Researcher: The target is a bacterial aldo/keto reductase.

Target sequence: IARWGVSNLDIKAMTRMEEIDGADRCQTNQVLYHLGSRGVEYDLLPFLRERDMPMMAYSPLGRGGLLEHPALRAVADRHATEPAQIALAALLRLEDVVLIPKASTVAHVEANAEALDIRLDEEDFAVLDHAFLPPTKPEPLVII

Starting minibinder: QNGPGAFFELEGEDEDFVSINVKIYVYDEKAYTLEEVLSLLKNEEDRKFVRELYEFLKEVEKER

This is the structural model for those sequences.
Amino acid sequence: IARWGVSNLDIKAMTRMEEIDGADRCQTNQVLYHLGSRGVEYDLLPFLRERDMPMMAYSPLGRGGLLEHPALRAVADRHATEPAQIALAALLRLEDVVLIPKASTVAHVEANAEALDIRLDEEDFAVLDHAFLPPTKPEPLVII
Amino acid sequence: QNGPGAFFELEGEDEDFVSINVKIYVYDEKAYTLEEVLSLLKNEEDRKFVRELYEFLKEVEKER
Repeated sequence: IARWGVSNLDIKAMTRMEEIDGADRCQTNQVLYHLGSRGVEYDLLPFLRERDMPMMAYSPLGRGGLLEHPALRAVADRHATEPAQIALAALLRLEDVVLIPKASTVAHVEANAEALDIRLDEEDFAVLDHAFLPPTKPEPLVII
Repeated sequence: QNGPGAFFELEGEDEDFVSINVKIYVYDEKAYTLEEVLSLLKNEEDRKFVRELYEFLKEVEKER
């Protein structure tokens, strides 16, 4: 085994996993994360950060409807880009977050790379955080 | 189709390096059974680890 990771483990599960010999070599925990599902920001993300373990976001553009939200359009217009790019850029502001590229095409790789160049400012996050509230308490891990 | 899981990047020896991502995912990617993953491993230490991790993940799933 060269590298390995886990998916859909909460803090309790991650802590228990540490009792397995070789578990310290875990590279990542892959979880649902997008602007419509931010619960992992409250405690799981800090937990992984303390362990120098990046969090891998699956479905970073959410399910139908997320990209149609007016707040994403408003911010996208300010940056002369598309809502999808703003949604990705918002997640990528966190250096400890890795997106799962659906890199079946060159266009998908380029779209993910373009989001890295978008710099969201305080006004942008004020709009986004108002529309997509950050968590204020522990939330159960969402698994889809 | 999503629950507690693990994924592995495997490597071969020398010029026989094989990188295989074993994923528990959607789309056209097949979820691997425990036995299928064990058959891809080249040593008993890795098989023992994967069995232990698998049993742990089963316990996590039951508590969900």

All structures and binding effects here are predicted, not measured.

What does D46I do in the binder's second helix?

Modeller: Predicted affinity falls sharply, so the starting design remains the baseline. Binder Asp46 rests against target Ile1 and hydrogen-bonds to its backbone. Isoleucine keeps the contact, but its side chain cannot make that bond, which probably explains the loss. A new contact between binder Phe49 and target Asp21 does not compensate.

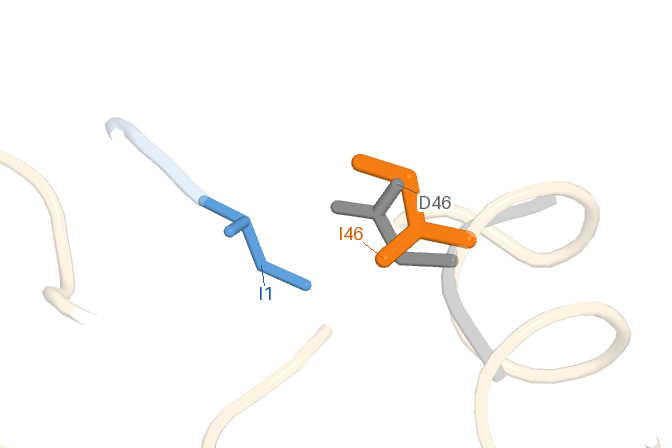
D46I beside target Ile1, with the old side chain gray, the new one orange and the target blue. In every panel, a dashed line is a polar contact in that particular model; the description keeps to bonds found in a majority of the models.

Researcher: What about F7I in the first strand, with E11I in the following loop?

Modeller: The modelled interaction gets weaker, and neither is kept. Binder residue 7 retains its backbone bond to target Gly5, but trades packing against Gly5, Val6 and Thr28 for Gln30. Binder Ile11 reaches target Ile1 as well as Ala2. Losing the broad ring may matter, though either mutation could be responsible.

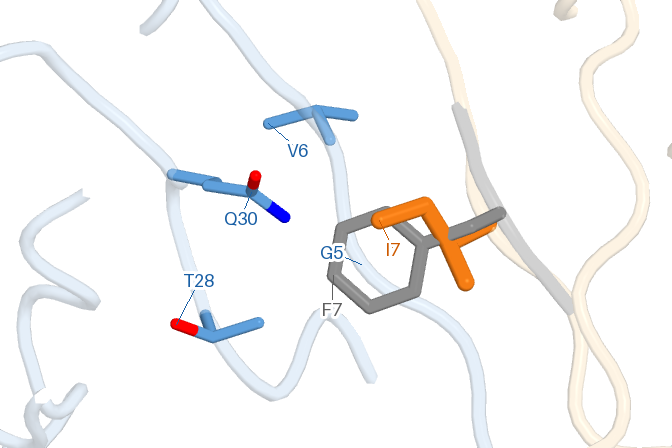
F7I with target Gly5, Val6, Thr28 and Gln30.

Researcher: And F7Y with E11R?

Modeller: Predicted affinity falls, so the baseline stands. Binder Tyr7 still lies against target Gly5 and Val6 and now hydrogen-bonds to Thr28, while Arg11 only grazes target Ala2, where glutamate sat closely. The looser loop contact or the cost of burying a hydroxyl could outweigh the new bond.

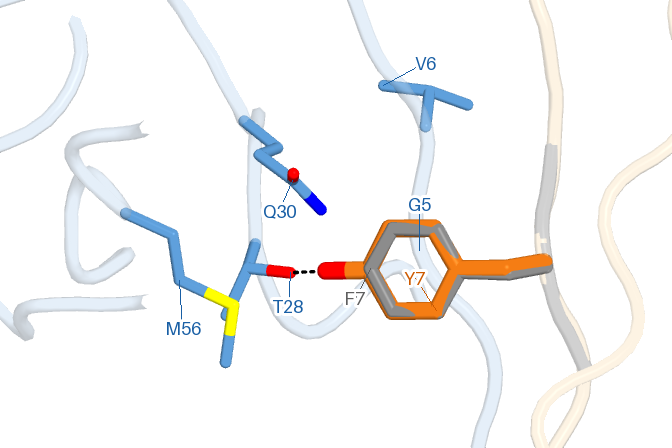
F7Y with target Gly5, Val6, Thr28, Gln30 and Met56.

Researcher: Suppose E11R comes with E63P, in the second helix.

Modeller: The modelled interaction weakens, and both are dropped. Binder Arg11 again makes only glancing contact, and Pro63 gives up glutamate's salt bridge to target Arg16. Binder Leu57 also leaves target Leu9. Proline may disturb the helix end, but its effect cannot be separated from arginine's.

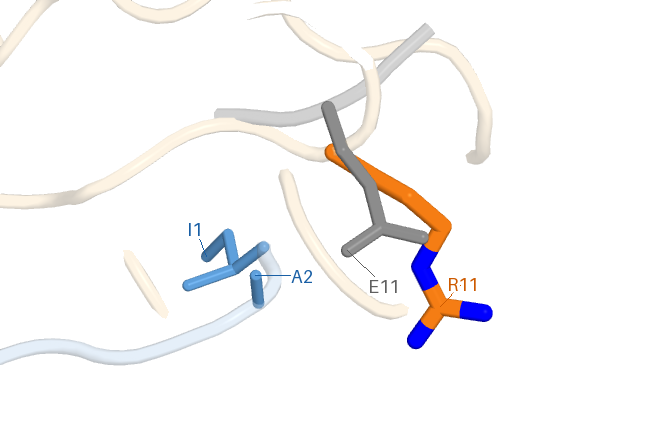
E11R with target Ile1 and Ala2.

Researcher: How does the mutant with F8Y in the first strand and Y25T in a loop fare?

Modeller: Predicted affinity is about level, and the baseline stays. Binder Tyr8 meets target Ile1 and Trp4 as phenylalanine does, suggesting room for a hydroxyl. Binder residue 25 has no lasting target contact in either form. Binder Phe49 slips off target Gly22 at no evident net cost.

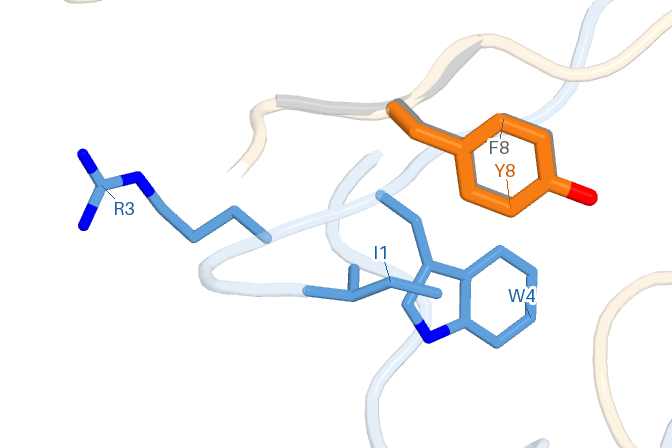
F8Y with target Ile1, Arg3 and Trp4.

Researcher: What happens with N2S, in the opening loop, plus F7Q?

Modeller: The modelled interaction is essentially unchanged, and neither is adopted. Binder Ser2, like asparagine, only brushes target Ile143 and Ile144. Binder Gln7 loses the ring's packing but keeps the backbone bond to target Gly5 and adds a hydrogen bond to Ser7. A polar contact may therefore substitute for the ring here.

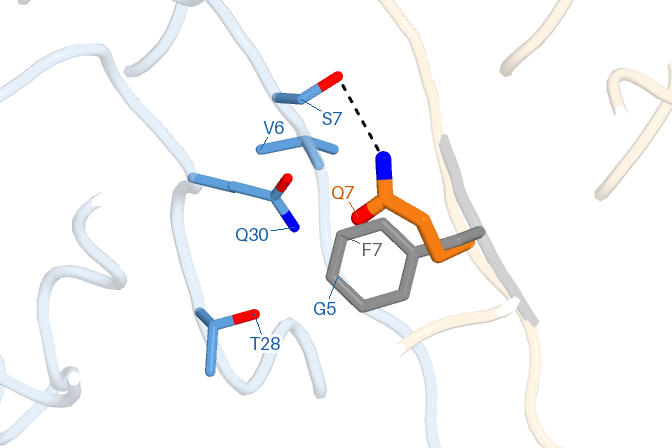
F7Q with target Gly5, Val6, Ser7, Thr28 and Gln30.

Researcher: And Y27E in a loop, with L53Y in the second helix?

Modeller: Predicted affinity falls steeply, and the mutant is discarded. In the baseline, binder Leu53 nestles against target Trp4 and Met17, while Tyr27 has no consistent target partner. The mutant cannot be placed reliably, so its contacts are unknown. Tyrosine may be too bulky or polar for that hydrophobic spot, but Y27E could also contribute.

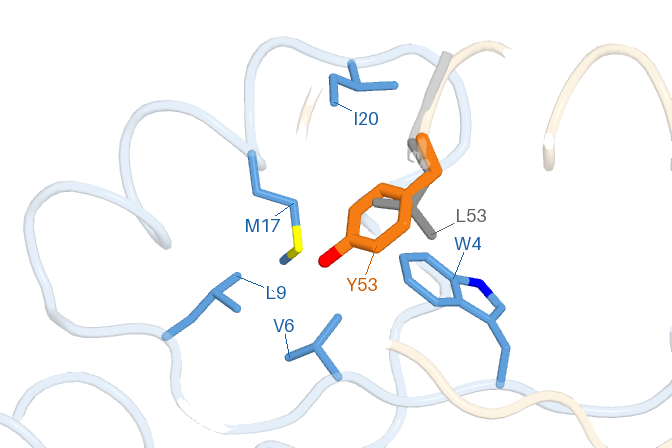
L53Y with target Trp4, Val6, Leu9, Met17 and Ile20.

Researcher: What about L41T in a loop and F56S in the second helix?

Modeller: The modelled interaction gets weaker, so neither stays. Binder Phe56 spreads across target Ala13, Arg16, Met17 and Ile20, a surface that little serine hardly reaches. Binder Thr41 also loses leucine's contact with target Ile1. New contacts, including a salt bridge from binder Glu63 to target Lys12, apparently cannot replace the hydrophobic packing.

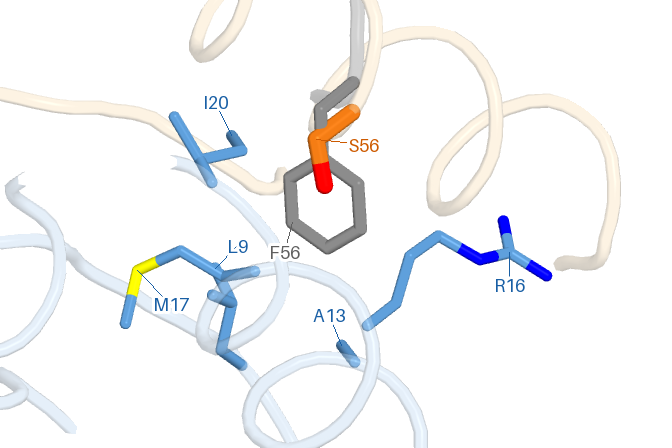
F56S with target Leu9, Ala13, Arg16, Met17 and Ile20.

Researcher: How does F7Y do alongside E9D, on the same strand?

Modeller: Predicted affinity falls, leaving the baseline in place. Binder Asp9 preserves the backbone bonds to target Ala2 and Arg3 and the salt bridge to Arg3. Binder Tyr7 shifts onto target Val6, Ser7 and Gln30, and binder Glu11 loses target Ala2. The shorter acid may pull the strand out of position, though tyrosine could equally be the cause.

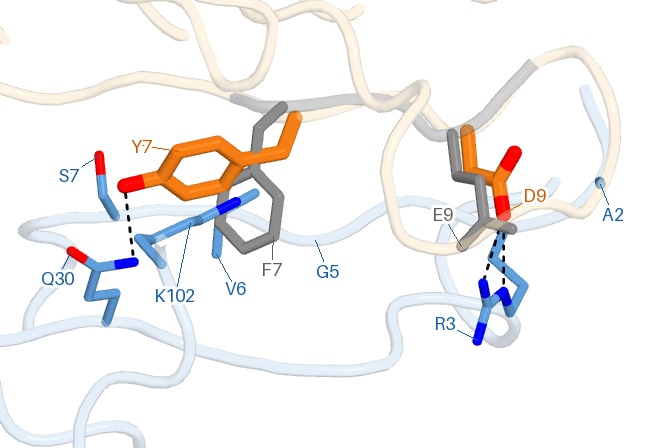
F7Y and E9D with target Ala2, Arg3, Gly5, Val6, Ser7 and Gln30.

Researcher: What does I24P do alone, in a binder loop?

Modeller: Predicted affinity rises, and this mutant becomes the baseline. Neither isoleucine nor proline holds a contact with the target, so contacts do not explain the gain. Proline restricts the backbone and might favor a loop shape that suits binding.

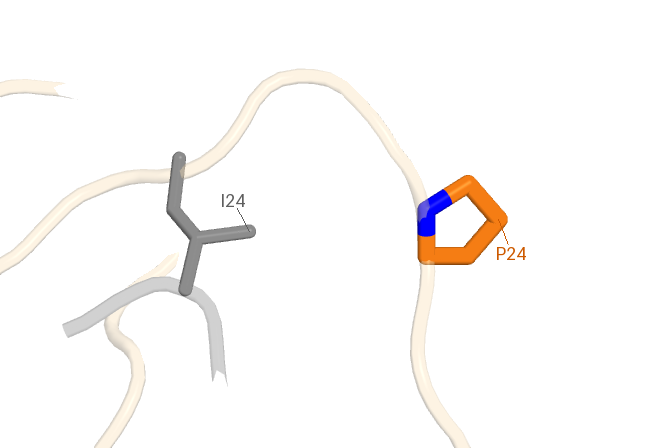
I24P, with the old binder laid onto the new pose and no target residue near enough to draw.

Researcher: On that baseline, what about L41S with E52N, in the second helix?

Modeller: The modelled interaction weakens, and both are set aside. Binder Ser41 loses leucine's contact with target Ile1, whereas Asn52 skims target Ile20 much as glutamate does in this baseline. Binder Leu57 also parts from target Leu9. As with L41T, the result suggests a hydrophobic role for position 41 without isolating it.

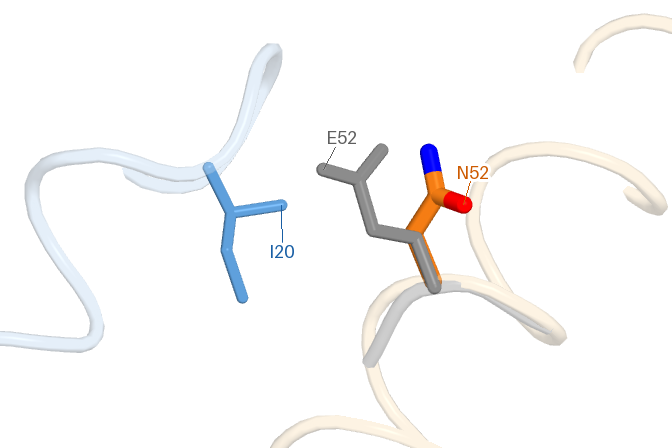
E52N with target Ile20.

Researcher: And I20R in the binder's second strand, with F49L in its second helix?

Modeller: There is a large fall in predicted affinity, so the baseline holds. Binder Phe49 spans target Trp4, Ile20 and Gly22, but leucine reaches only Trp4, and binder Leu57 loses target Leu9. The binder's own residue 20 has no stable target contact either way, though a charge there might disrupt its fold.

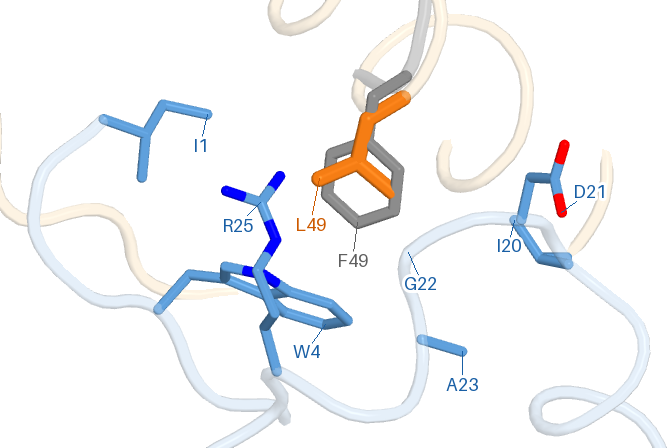
F49L with target residues including Trp4, Ile20, Asp21 and Gly22.

Researcher: What comes of A6F, in the first strand, with E11N?

Modeller: The modelled interaction is weaker, and neither carries forward. Binder Phe6 gains packing against target Trp4, where alanine only brushes the neighboring strand residues. However, binder Asn11 loses glutamate's contacts with target Ile1 and Ala2, and binder Glu9 loses its backbone bond to Ala2. That end of the strand pairing may be fraying.

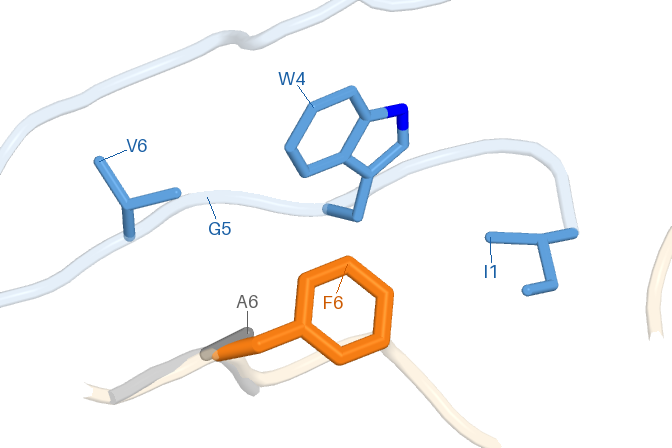
A6F with target Ile1, Trp4, Gly5 and Val6.

Researcher: What if F49L is paired with N2H?

Modeller: Predicted affinity holds roughly steady, and the baseline is retained. Binder His2, like asparagine, just grazes target Ile143 and Ile144. Binder Leu49 again contacts only target Trp4, and Leu57 again loses target Leu9. Since those losses are tolerated here, I20R is the likelier cause of the earlier large drop.

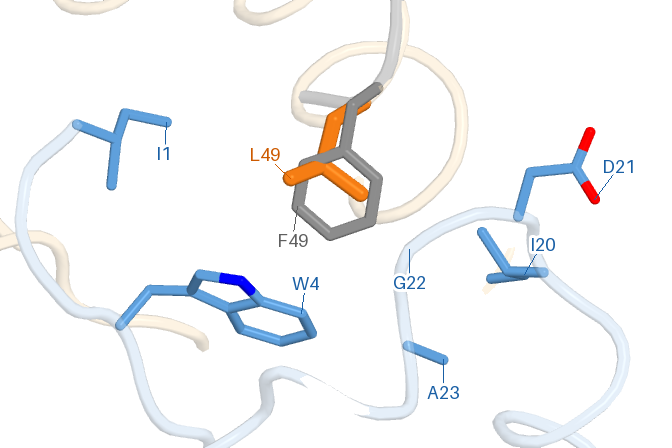
F49L with target Ile1, Trp4, Ile20, Asp21, Gly22 and Ala23.

Researcher: How about L10I, just after the first strand, and S39A in the first helix?

Modeller: The modelled interaction gets stronger, and both join the baseline. The contacts offer no explanation: binder Ile10 loses leucine's faint touch on target Ile1 and Ala2, and residue 39 engages the target in neither form. Alanine favors helices and isoleucine extended backbones, so either might steady the binder.

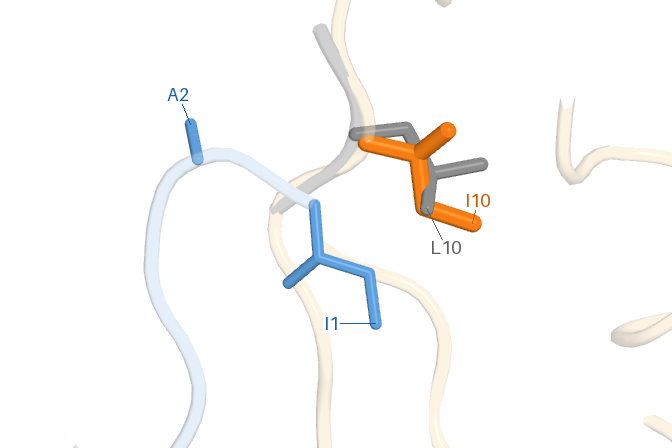
L10I with target Ile1 and Ala2.

Researcher: And the loop mutations E13V and A31T?

Modeller: Predicted affinity rises, and both are kept. Neither position has a persistent target contact before or after. Elsewhere, binder Asn2 now lies against target Ile143 and hydrogen-bonds to target Asn8 and the backbone of Ile144. The effect looks indirect, and cannot be assigned to one mutation.

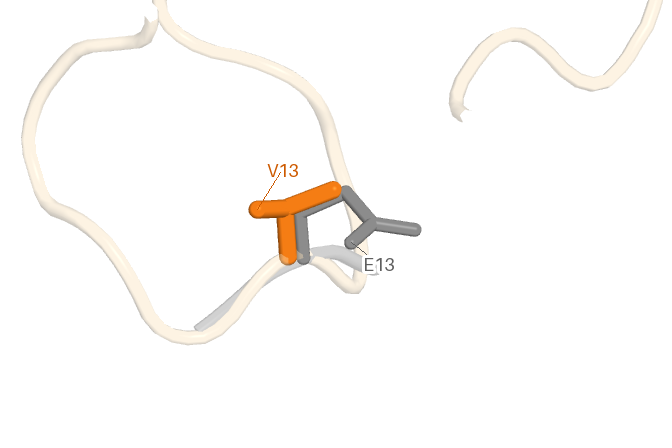
E13V, with no target residue close enough to draw.

Researcher: Which design is best overall?

Modeller: The one carrying L10I, E13V, I24P, A31T and S39A. Its predicted affinity is far above the starting design's, and its interface is modelled with confidence.

Final sequence: QNGPGAFFEIEGVDEDFVSINVKPYVYDEKTYTLEEVLALLKNEEDRKFVRELYEFLKEVEKER

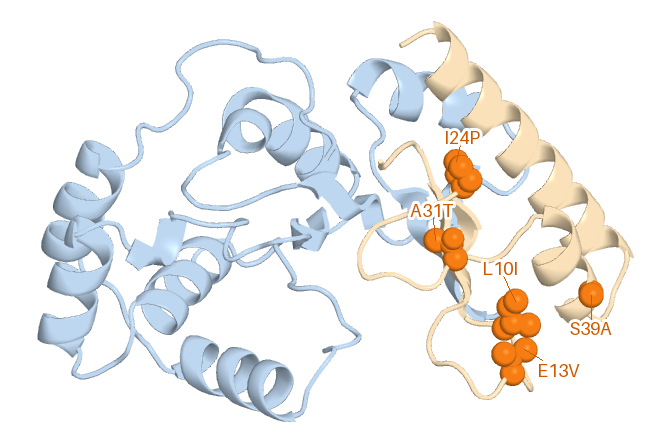
The whole final complex, with the target pale blue, the binder pale orange and side chains that differ from the start as orange spheres.

Researcher: What does this target want from a binder?

Modeller: The predictions favor a paired strand beside a hydrophobic helix face. Binder Gly5, Phe7 and Glu9 make backbone bonds along the target strand from Ala2 to Ser7, and Glu9 adds a salt bridge to target Arg3. Binder position 8 accepts phenylalanine or tyrosine against target Ile1 and Trp4. Position 7 suits phenylalanine and appears to tolerate glutamine, while the double mutants with isoleucine or tyrosine there lose predicted affinity.

On the binder helix, nonpolar Phe49, Leu53 and Phe56 cover target Trp4, Met17 and Ile20, with leucine apparently acceptable at 49. Around them, binder Asp46, Leu41 and Glu11 hold target Ile1, binder Glu63 pairs with target Arg16, and binder Asn2 bonds to target Asn8 and Ile144.

The clearest predicted liability is removing the hydrogen-bonding side chain at binder position 46. Paired mutations also caution against small polar residues at 41 and 56, tyrosine at 53, arginine at 20, proline at 63 and replacing Glu11. Every gain comes from positions without firm target contacts, so the predictions favor preserving this interface while tuning the scaffold that presents it.